The surface covered by the binder lay on a fimbrial protein from Cronobacter sakazakii. It consisted of a groove between two beta strands, floored with hydrophobic side chains, together with the strand at the protein's N-terminus. The binder, a 69-residue minibinder, laid its first strand in the groove and paired its second with that N-terminal strand.

Target sequence: KLSFVNQGCRVTLSQESVSFTVDTSQLVSQGDNATAPQAISVFINGADKDGACADAVSNGHIAVKFMGQADNAEGTTLANQYASSGNAASGVGIGFFAEDDTPLAINNDLLKVSKITLSHLGKVSFGVQPVKLANQNVTAGGVSGAVTVQIERL

Starting binder: GKANFKFRFSTIPLFMLVKDDDGNELKLQLRDSYIDKDDGIVYFIYEDENTGKLYLYYEKDGEIYLEEE

Here is the predicted structure of the unmutated complex.
């Protein structure tokens, strides 16, 4: 049995969850830039005994990737995993976007972390916005899921 | 119509310090990840830097698991 002692080059977020309602007529099409993303900040923190994590961020060697169940259309957004099947929205995925509103493909695209000097070792922001899945009809309902912000050493 | 949007984030560190049952500290480095298409769970592969032994990190039903491969 293993017990946790410490973690390093660790990711924290400005929000641990999001909740909102959108009109299905206002979805961005899969592949298009975001129009009204919810902004979330990623911070790099944690144990850094020899300054190795801070150095990696400073040298541009730290990025994050969004890991989760891909949609069943083009596979670029997080799939809707709403458990109450009768009330689930269809034709919708959860999109992630860079600071310039360009789309980030789940499980694939990297978002490079920048150095900051105050309370954190590094920072980058991303956007979250619902997406209309390619070639699918949209129906109203619940949208939910979970995504892991995975740190990567470049 | 309306879509009611709720989702949560998990995070994963680049490395972890853990202790085994004998009190030995292991330093585990994140090496890889994959998604099992049957269960939809993201599995993270960590390596003990001293032995090369692999460990699987994942979350299931709200619980976190760290298991030797």
């Amino acid at each position: 049995k293993l017990s946790f002692v410490n973690q390093g080059c660790r990711v924290t977020l400005s929000q641990e969850s999001v909740s909102f309602t959108v009109d299905t007529s206002q979805l961005v099409s899969q592949g298009d830039n975001a129009t009204a993303p919810q902004a979330i900040s990623v911070f790099i923190n944690g144990a850094d005994k020899d300054g190795a994590c801070a150095d990696a961020v400073s040298n541009g060697h730290i990025a994050v990737k969004f890991m989760g169940q891909a949609d069943n259309a083009e596979g670029t957004t997080l799939a809707n995993q709403y458990a109450s099947s009768g009330n689930a929205a269809s034709g919708v995925g959860i999109g992630f976007f860079a600071e310039d509103d360009t789309p980030l493909a789940i499980n694939n695209d990297l978002l490079k972390v920048s150095k900051i000097t105050l309370s954190h070792l590094g920072k980058v922001s991303f956007g979250v916005q619902p997406v209309k899945l390619a070639n699918q009809n949209v129906t109203a309902g619940g949208v939910s899921g979970a995504v892991t912000v995975q740190i990567e050493r470049l | 119509g309306k879509a009611n949007f709720k989702f949560r984030f998990s995070t994963i560190p680049l490395f972890m310090l853990v202790k085994d049952d004998d009190g030995n500290e292991l330093k585990l480095q994140l090496r890889d990840s994959y998604i099992d298409k049957d269960d939809g769970i993201v599995y993270f592969i960590y390596e003990d830097e001293n032995t090369g032994k692999l460990y699987l990190y994942y979350e299931k039903d709200g619980e976190i698991y760290l298991e030797e491969e």

All structures and outcomes described here were predicted by computer, and none was measured in an experiment. Each mutant carried one or more swaps in the binder and was compared with the parent, meaning the best design up to that point.

For p.Lys6Asn, the computed result was essentially unaltered binding to the target. Lys6, in the binder's first strand, had made a backbone hydrogen bond with the target's Val143. Asparagine preserved it and added a side-chain hydrogen bond to the target's Ser19. An exposed hydrogen bond often just replaces one with water, which may explain the lack of gain. The parent was kept.

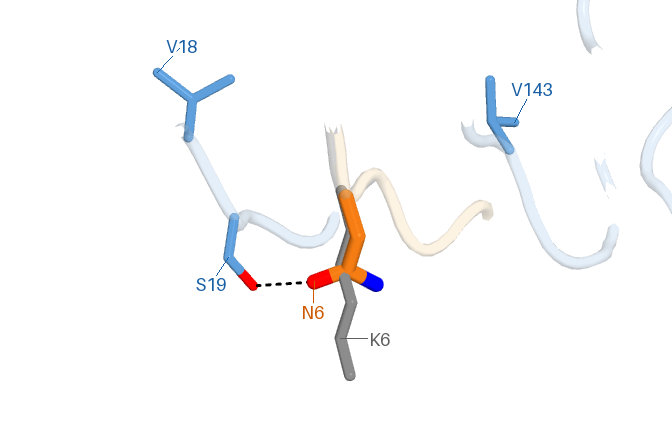
The p.Lys6Asn swap, with the old side chain in gray, the new one in orange and the target's Val18, Ser19 and Val143 in blue. These views use one predicted model apiece and draw its polar contacts as dashes; the description keeps to bonds found in a majority of the models.

The p.Leu17Met mutant's predicted engagement with the target remained steady. In the second strand, both leucine and methionine paired through the backbone with the target's Val5 and Asn6 and rested against them. The similarly sized hydrophobic side chains seemed interchangeable, and Leu17 stayed.

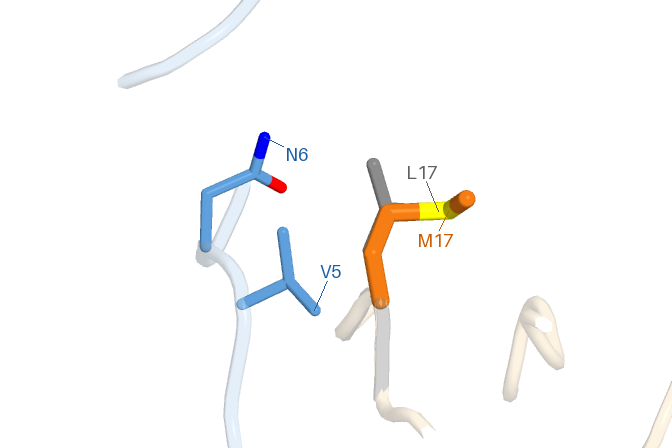
The p.Leu17Met swap beside the target's Val5 and Asn6.

Introducing p.Asn4Tyr + p.Ile12Leu lowered the predicted affinity. Both positions lay in the first strand. Tyr4 leaned on the target's Thr21 but lacked the hydrogen bond that asparagine had made to it. Leu12 retained the target's Gln150 while losing Thr148, and the binder's Pro13 came away from the target's Arg10. Either swap could have been responsible, and neither was kept.

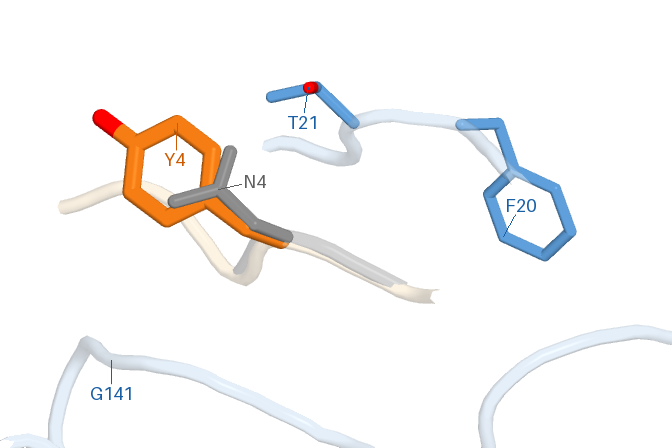
The p.Asn4Tyr swap near the target's Phe20, Thr21 and Gly141.

The binder bearing p.Arg8Met + p.Phe15Gln + p.Val18Tyr + p.Phe44Gln was predicted to stick far worse than the parent. It could not be placed reliably on the target, so only the old contacts were informative. Arg8 had lain against the target's Ala146, Phe15 against Gly8, Val18 against Leu2 and Phe4, and Phe44 against Thr148 and Gln150. Replacing two aromatic rings with polar amides may have harmed both packing and fold, but no single cause could be identified. The mutant was dropped.

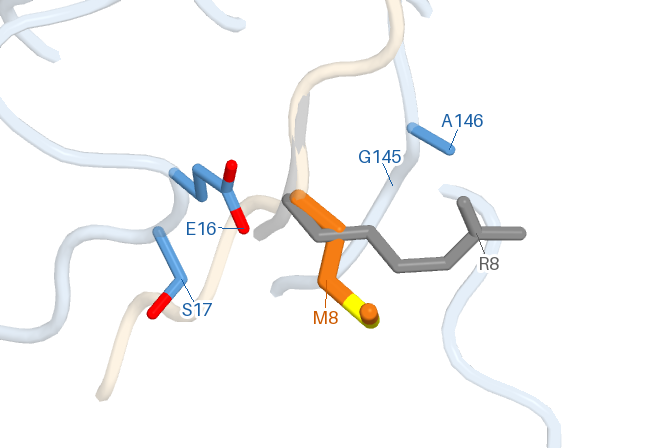
The p.Arg8Met swap with the target's Glu16, Ser17, Gly145 and Ala146.

The p.Phe7Val mutant was predicted to bind more avidly than the parent. Phe7 had pointed into the groove, reaching the target's Val18, Ile94, Phe96, Val128, Gly145 and Val147. Valine touched only Val18 and Ile94 and preserved the backbone pairing. Meanwhile, the binder's Phe5 gained the target's Val92, and its Phe9 gained the target's Ser17 and Val18. The ring had perhaps crowded the groove, whereas a small beta-branched residue, naturally suited to strands, let its neighbours settle. This mutant became the parent.

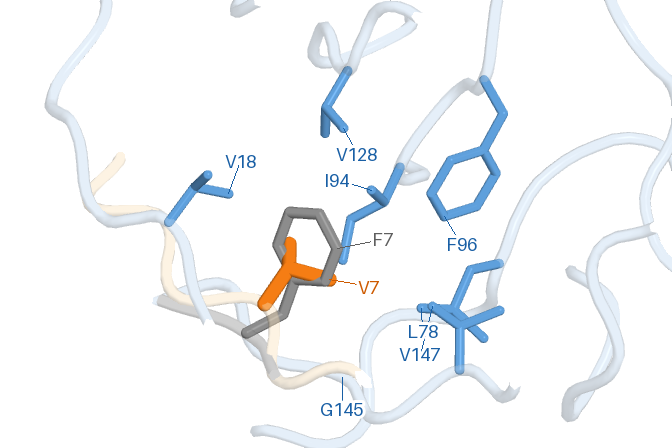
The p.Phe7Val swap among the target's Val18, Leu78, Ile94, Phe96, Val128, Gly145 and Val147.

Computed binding for p.Asn4Thr was practically unchanged. Like asparagine, threonine hydrogen-bonded to the target's Thr21 and paired through its backbone with the target's Gly141 and Val143. Either small polar side chain apparently served, and the parent retained Asn4.

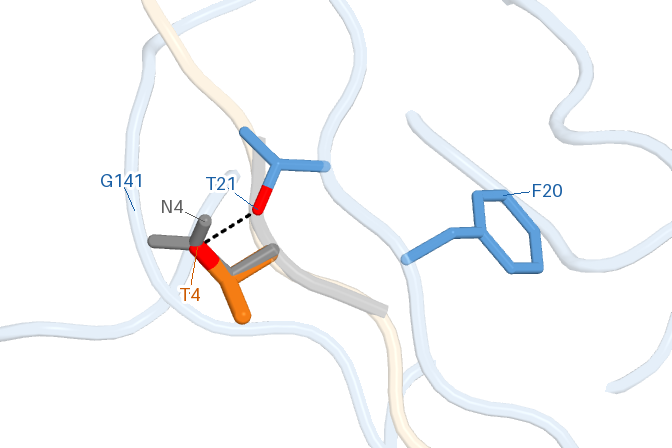
The p.Asn4Thr swap next to the target's Phe20, Thr21 and Gly141.

With p.Gly1Thr + p.Val42Trp, modelled engagement with the target faded sharply. No dependable structure of the complex emerged. Gly1, at the binder's tip, had hydrogen-bonded to the target's Thr24, while Val42, in the fourth strand, had rested on the target's Met67. Tryptophan may have been too bulky for the valine's space, although the swaps were not separated. Both were discarded.

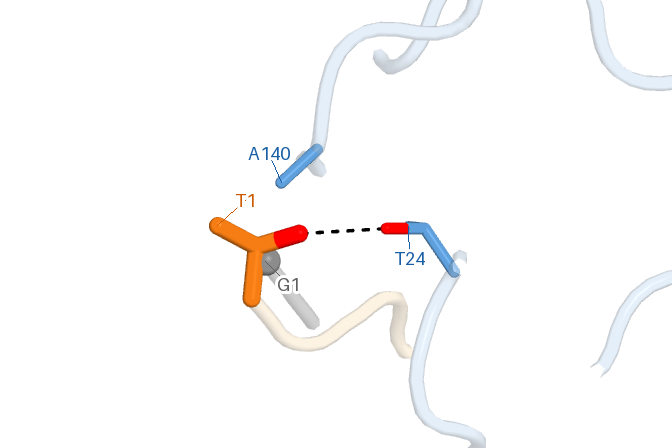
The p.Gly1Thr swap by the target's Thr24 and Ala140.

Introducing p.Phe9Ile + p.Gln29Glu raised the modelled affinity. In the groove, Ile9 held on to the target's Leu13, Glu16 and Val147 but gave up the ring's contacts with Ser17, Val18, Ile40 and Phe126. In the third strand, where Gln29 had made no lasting contact, glutamate formed a salt bridge with the target's Arg153. The binder's Ile12 also gained a backbone hydrogen bond with the target's Val149, while its Val18 left the target's Ser3. Easier strand pairing and complementary charge were both plausible contributors. The pair was carried forward.

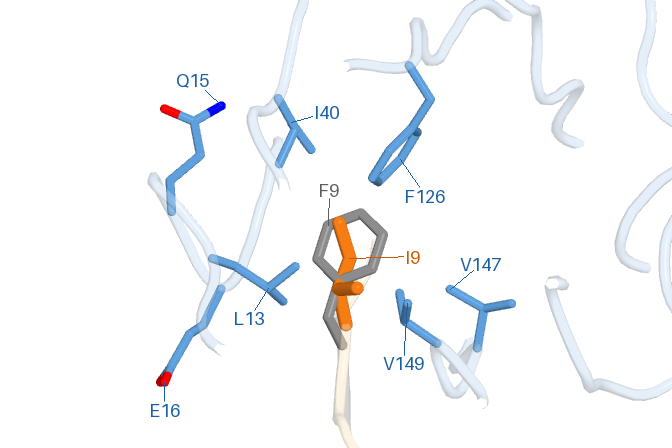
The p.Phe9Ile swap amid the target's Leu13, Gln15, Glu16, Ile40, Phe126, Val147 and Val149.

The binder bearing p.Tyr55Ala was expected to stick much worse than the parent. Tyr55, in the fifth strand, had covered the target's Leu2, and alanine kept no stable contact. The binder's Tyr57 now touched Leu2 instead, and both it and the binder's Leu66 lost the target's Phe4. The ring therefore seemed to organize a hydrophobic patch that received both target side chains. Tyr55 was retained.

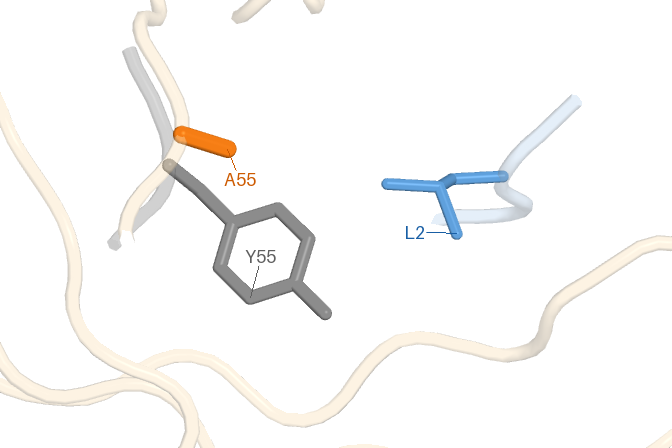
The p.Tyr55Ala swap opposite the target's Leu2.

The p.Gly1Asp + p.Ile12Gln mutant was predicted to bind far less avidly than the parent. Asp1 preserved glycine's hydrogen bonds with the target's Thr24. Gln12, however, lost isoleucine's packing against the target's Thr148 and Gln150 and its backbone bond with Val149, only grazing Val11, Val149 and Ile151. The binder's Val42 and Phe44 also let go of the target's Met67 and Gln150, respectively, although its Phe15 gained the target's Cys53. These losses cast suspicion on the flexible, polar glutamine, and the parent stood.

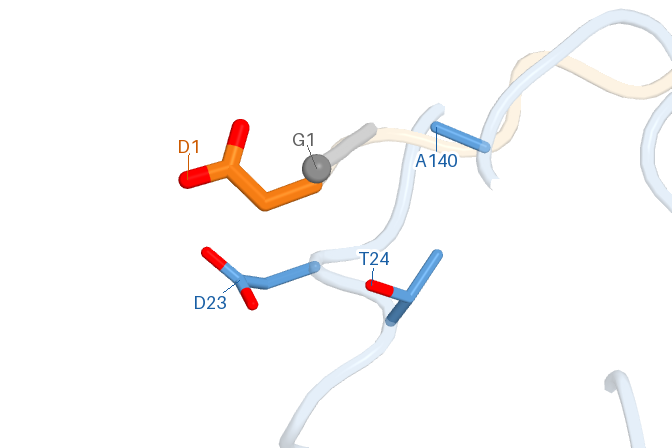
The p.Gly1Asp swap with the target's Asp23, Thr24 and Ala140.

For p.Ala3Tyr + p.Phe5Ile + p.Ile35Asn + p.Leu66Trp, the computation indicated weaker binding. Tyr3 spread over the end of the groove, including the target's Val22, Leu27, Val92 and Ala140. Asn35 exchanged packing on the target's Gly68 for hydrogen bonds to Gly68 and Gln69. In contrast, Ile5 lost the ring's contacts with the target's Val22, Val92 and Ile94, and both Trp66 and the binder's Val18 lost the target's Phe4. The new contacts apparently failed to compensate for the lost hydrophobic packing, and the set was dropped.

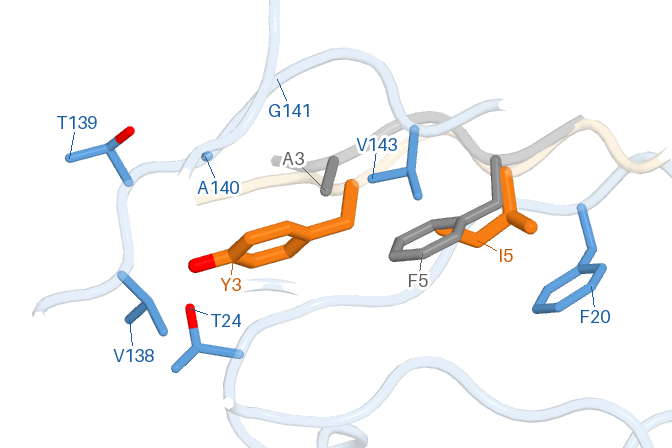
The p.Ala3Tyr and p.Phe5Ile swaps with the target's Phe20, Thr24, Val138, Thr139, Ala140, Gly141 and Val143.

In the p.Lys2Arg + p.Phe5Ala + p.Arg8Thr + p.Glu29Leu mutant, predicted engagement with the target diminished. Ala5 still touched the target's Phe20 and Val143 but could not reach Val22, Val92, Ile94 or Pro130. Leu29 could not form the salt bridge to the target's Arg153, and Arg2 lacked lysine's contact with the target's Thr21. Thr8 preserved the backbone pairing. An underfilled pocket and a missing charge pair were reasonable explanations, though neither was isolated. The parent remained.

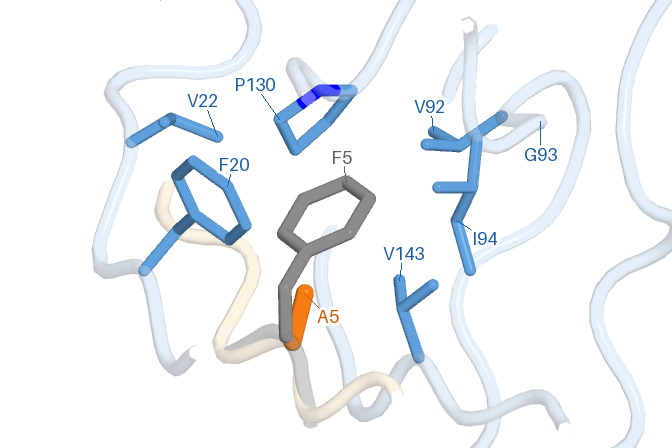
The p.Phe5Ala swap facing the target's Phe20, Val22, Val92, Gly93, Ile94, Pro130 and Val143.

Introducing p.Phe5Arg + p.Leu14Ile + p.Glu25Asp + p.Tyr57Ser greatly lowered the predicted affinity. No trustworthy bound arrangement was found. In the parent, Phe5 had filled its hydrophobic pocket, the loop residue Leu14 had lain against the target's Cys9 and Ile151, Glu25 had only brushed the target's Val5, and Tyr57 had covered the target's Phe4. Burying arginine's charge would be costly, as might shrinking Tyr57, but both explanations remained inferences. None of the swaps was kept.

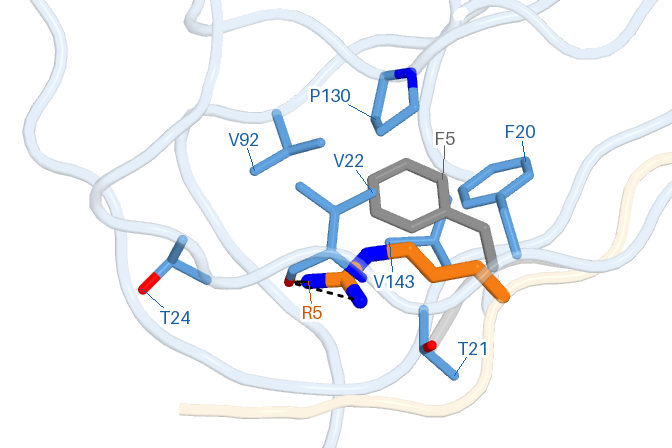
The p.Phe5Arg swap with the target's Phe20, Thr21, Val22, Thr24, Val92, Pro130 and Val143.

The binder bearing p.Gly1Asp + p.Met16Leu was predicted to stick about as well as the parent. Asp1 maintained the bonds to the target's Thr24 and added contact with Ala140. In the second strand, Leu16 touched the target's Phe4, as methionine had, and also Gln7. The binder's Leu14 gained the target's Arg153. These additions seemed to matter little, and the parent was unchanged.

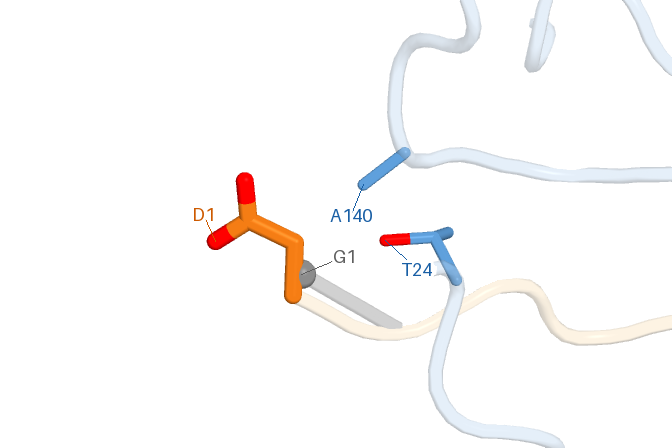
The p.Gly1Asp swap alongside the target's Thr24 and Ala140.

The p.Ser10Thr + p.Leu17Tyr + p.Ile35Val + p.Ile64Arg mutant was expected to bind more avidly than the parent. In the first strand, Thr10 preserved serine's pairing with the target's Val147 and Val149 and added hydrogen bonds to Thr148 and the backbone of Val147. Tyr17 shifted its packing from the target's Val5 and Asn6 to Asn6 and Gln7. Val35 still met the target's Gly68, and Arg64, in the sixth strand, still met the target's Phe4. The binder's Leu14 lost a backbone bond with the target's Gly8. Threonine's hydrogen bonds and preference for strands offered an attractive explanation, but the credit belonged to the whole set, which became the parent.

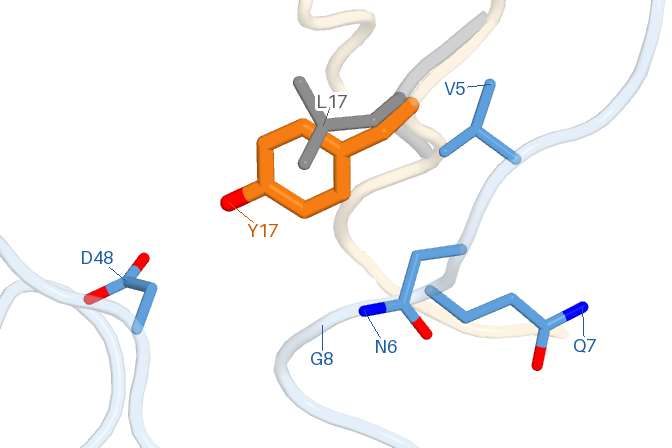
The p.Leu17Tyr swap near the target's Val5, Asn6, Gln7, Gly8 and Asp48.

Computed binding for p.Arg8Ile + p.Tyr57Phe was weaker. Ile8 kept the backbone pairing and added contact with the target's Ala146. Phe57 lost tyrosine's packing on the target's Phe4 and only skimmed Leu2. The binder's Leu66 also lost Phe4, and its Asp21 lost a backbone bond with the target's Lys1. Removing the hydroxyl may have shifted the ring and loosened this patch, although Ile8 could also have contributed. Both swaps were set aside.

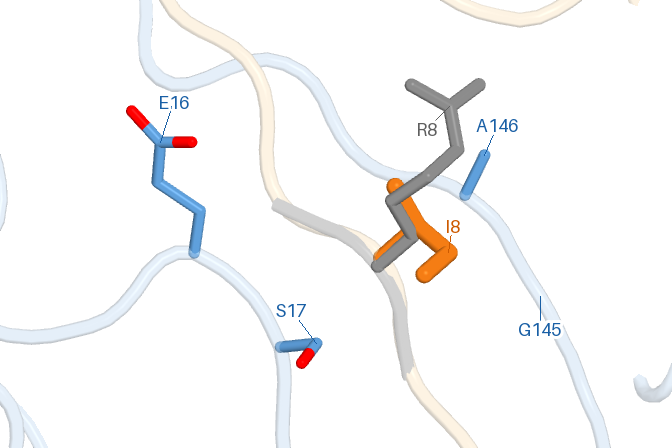
The p.Arg8Ile swap beside the target's Glu16, Ser17, Gly145 and Ala146.

The p.Met16Leu + p.Lys37Ser mutant's modelled engagement held steady. Met16 had made only light contact with the target's Phe4, Asn6 and Gln7 in this parent, and leucine settled against Gln7. At loop position 37, lysine and serine alike scarcely reached the target's Gln69. Neither position appeared to contribute much, and the parent was kept.

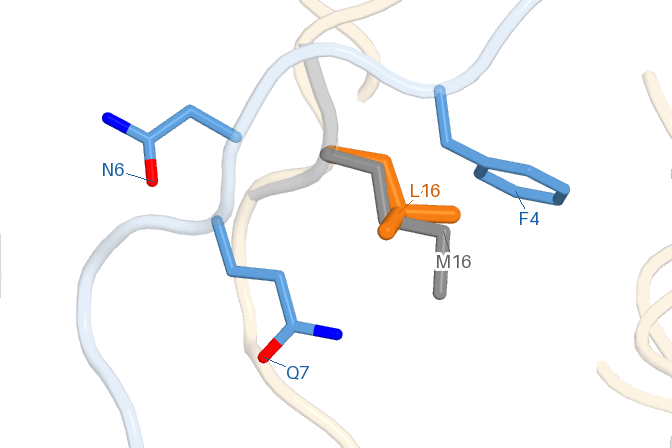
The p.Met16Leu swap with the target's Phe4, Asn6 and Gln7.

Introducing p.Thr10Ser + p.Ile12Thr + p.Tyr17Leu + p.Arg64Glu reduced the expected affinity. Ser10 still touched the target's Thr148 but lacked threonine's extra hydrogen bonds, and Leu17 returned from the target's Gln7 to Val5. Thr12 preserved isoleucine's contacts, albeit with less hydrophobic surface. Glu64 hardly reached the target's Phe4, and the binder's Phe15 lost the target's Ala52. Several small losses may have added up, and the mutant was dropped.

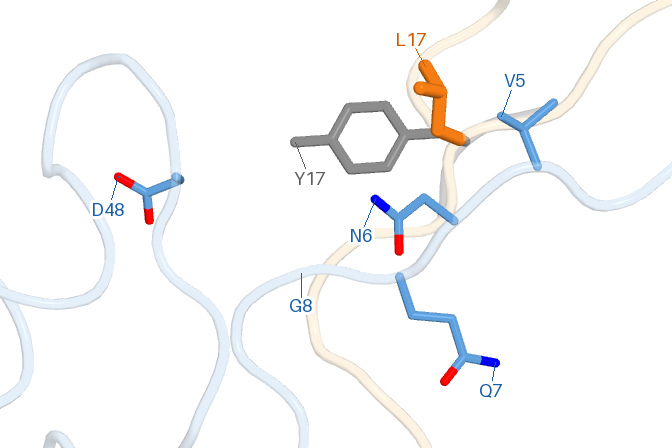
The p.Tyr17Leu swap by the target's Val5, Asn6, Gln7, Gly8 and Asp48.

The binder bearing p.Gly1Asp alone was modelled to stick about as well as the parent, which was retained. The hydrogen bonds with the target's Thr24 persisted, presumably because they relied on the binder's backbone, although the binder's Asp21 lost its backbone bond with the target's Lys1. This tolerance, albeit in a later parent, suggested that Gln12 had caused the large predicted loss in p.Gly1Asp + p.Ile12Gln.

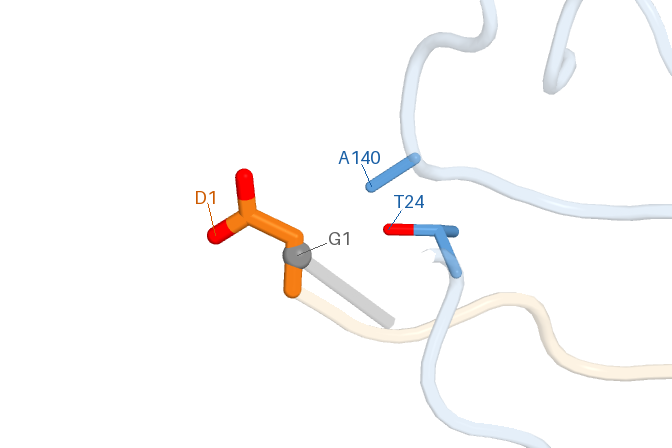
The p.Gly1Asp swap next to the target's Thr24 and Ala140.

The best design overall carried p.Phe7Val + p.Phe9Ile + p.Ser10Thr + p.Leu17Tyr + p.Gln29Glu + p.Ile35Val + p.Ile64Arg. It was predicted to bind far better than the starting binder, with a confidently modelled interface.

Final binder: GKANFKVRITTIPLFMYVKDDDGNELKLELRDSYVDKDDGIVYFIYEDENTGKLYLYYEKDGERYLEEE

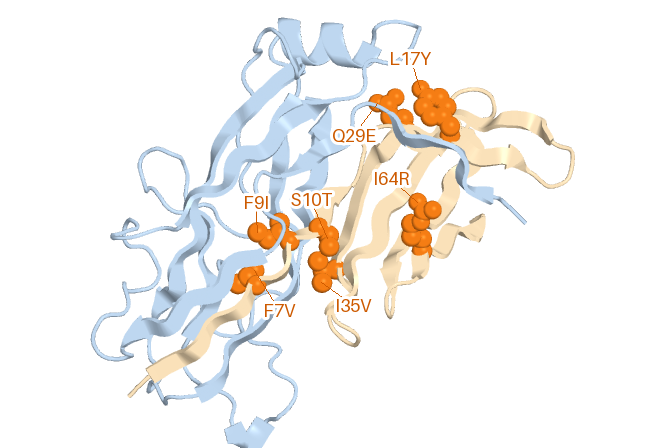
The whole final complex, with the target in pale blue, the binder in pale orange and the side chains that differed from the start as orange spheres.

The predictions favored a binder whose first strand paired with both edges of the groove and matched its side chains to the floor. That meant a small branched residue at binder position 7, the only gain traced to a single swap. With less certainty, it meant phenylalanine at 5, against the target's Phe20, Val22 and Ile94, and isoleucine at 9 and 12. Threonine at 10, bonding to the target's Thr148, and glutamate at 29, facing the target's Arg153, belonged to the favored combinations, as did the binder's Tyr17, Val35 and Arg64.

Outside the groove, the predictions favored covering the target's Leu2 and Phe4, with the binder's Tyr55 above all, probably supported by its Tyr57 and Leu66. Binder positions 1, 4, 6, 16 and 37 each tolerated some change without benefit. The changes to avoid were alanine at 55 and a return to phenylalanine at 7 and, judging from combined swaps, a smaller or charged residue at 5, glutamine at 12 and possibly tryptophan at 42.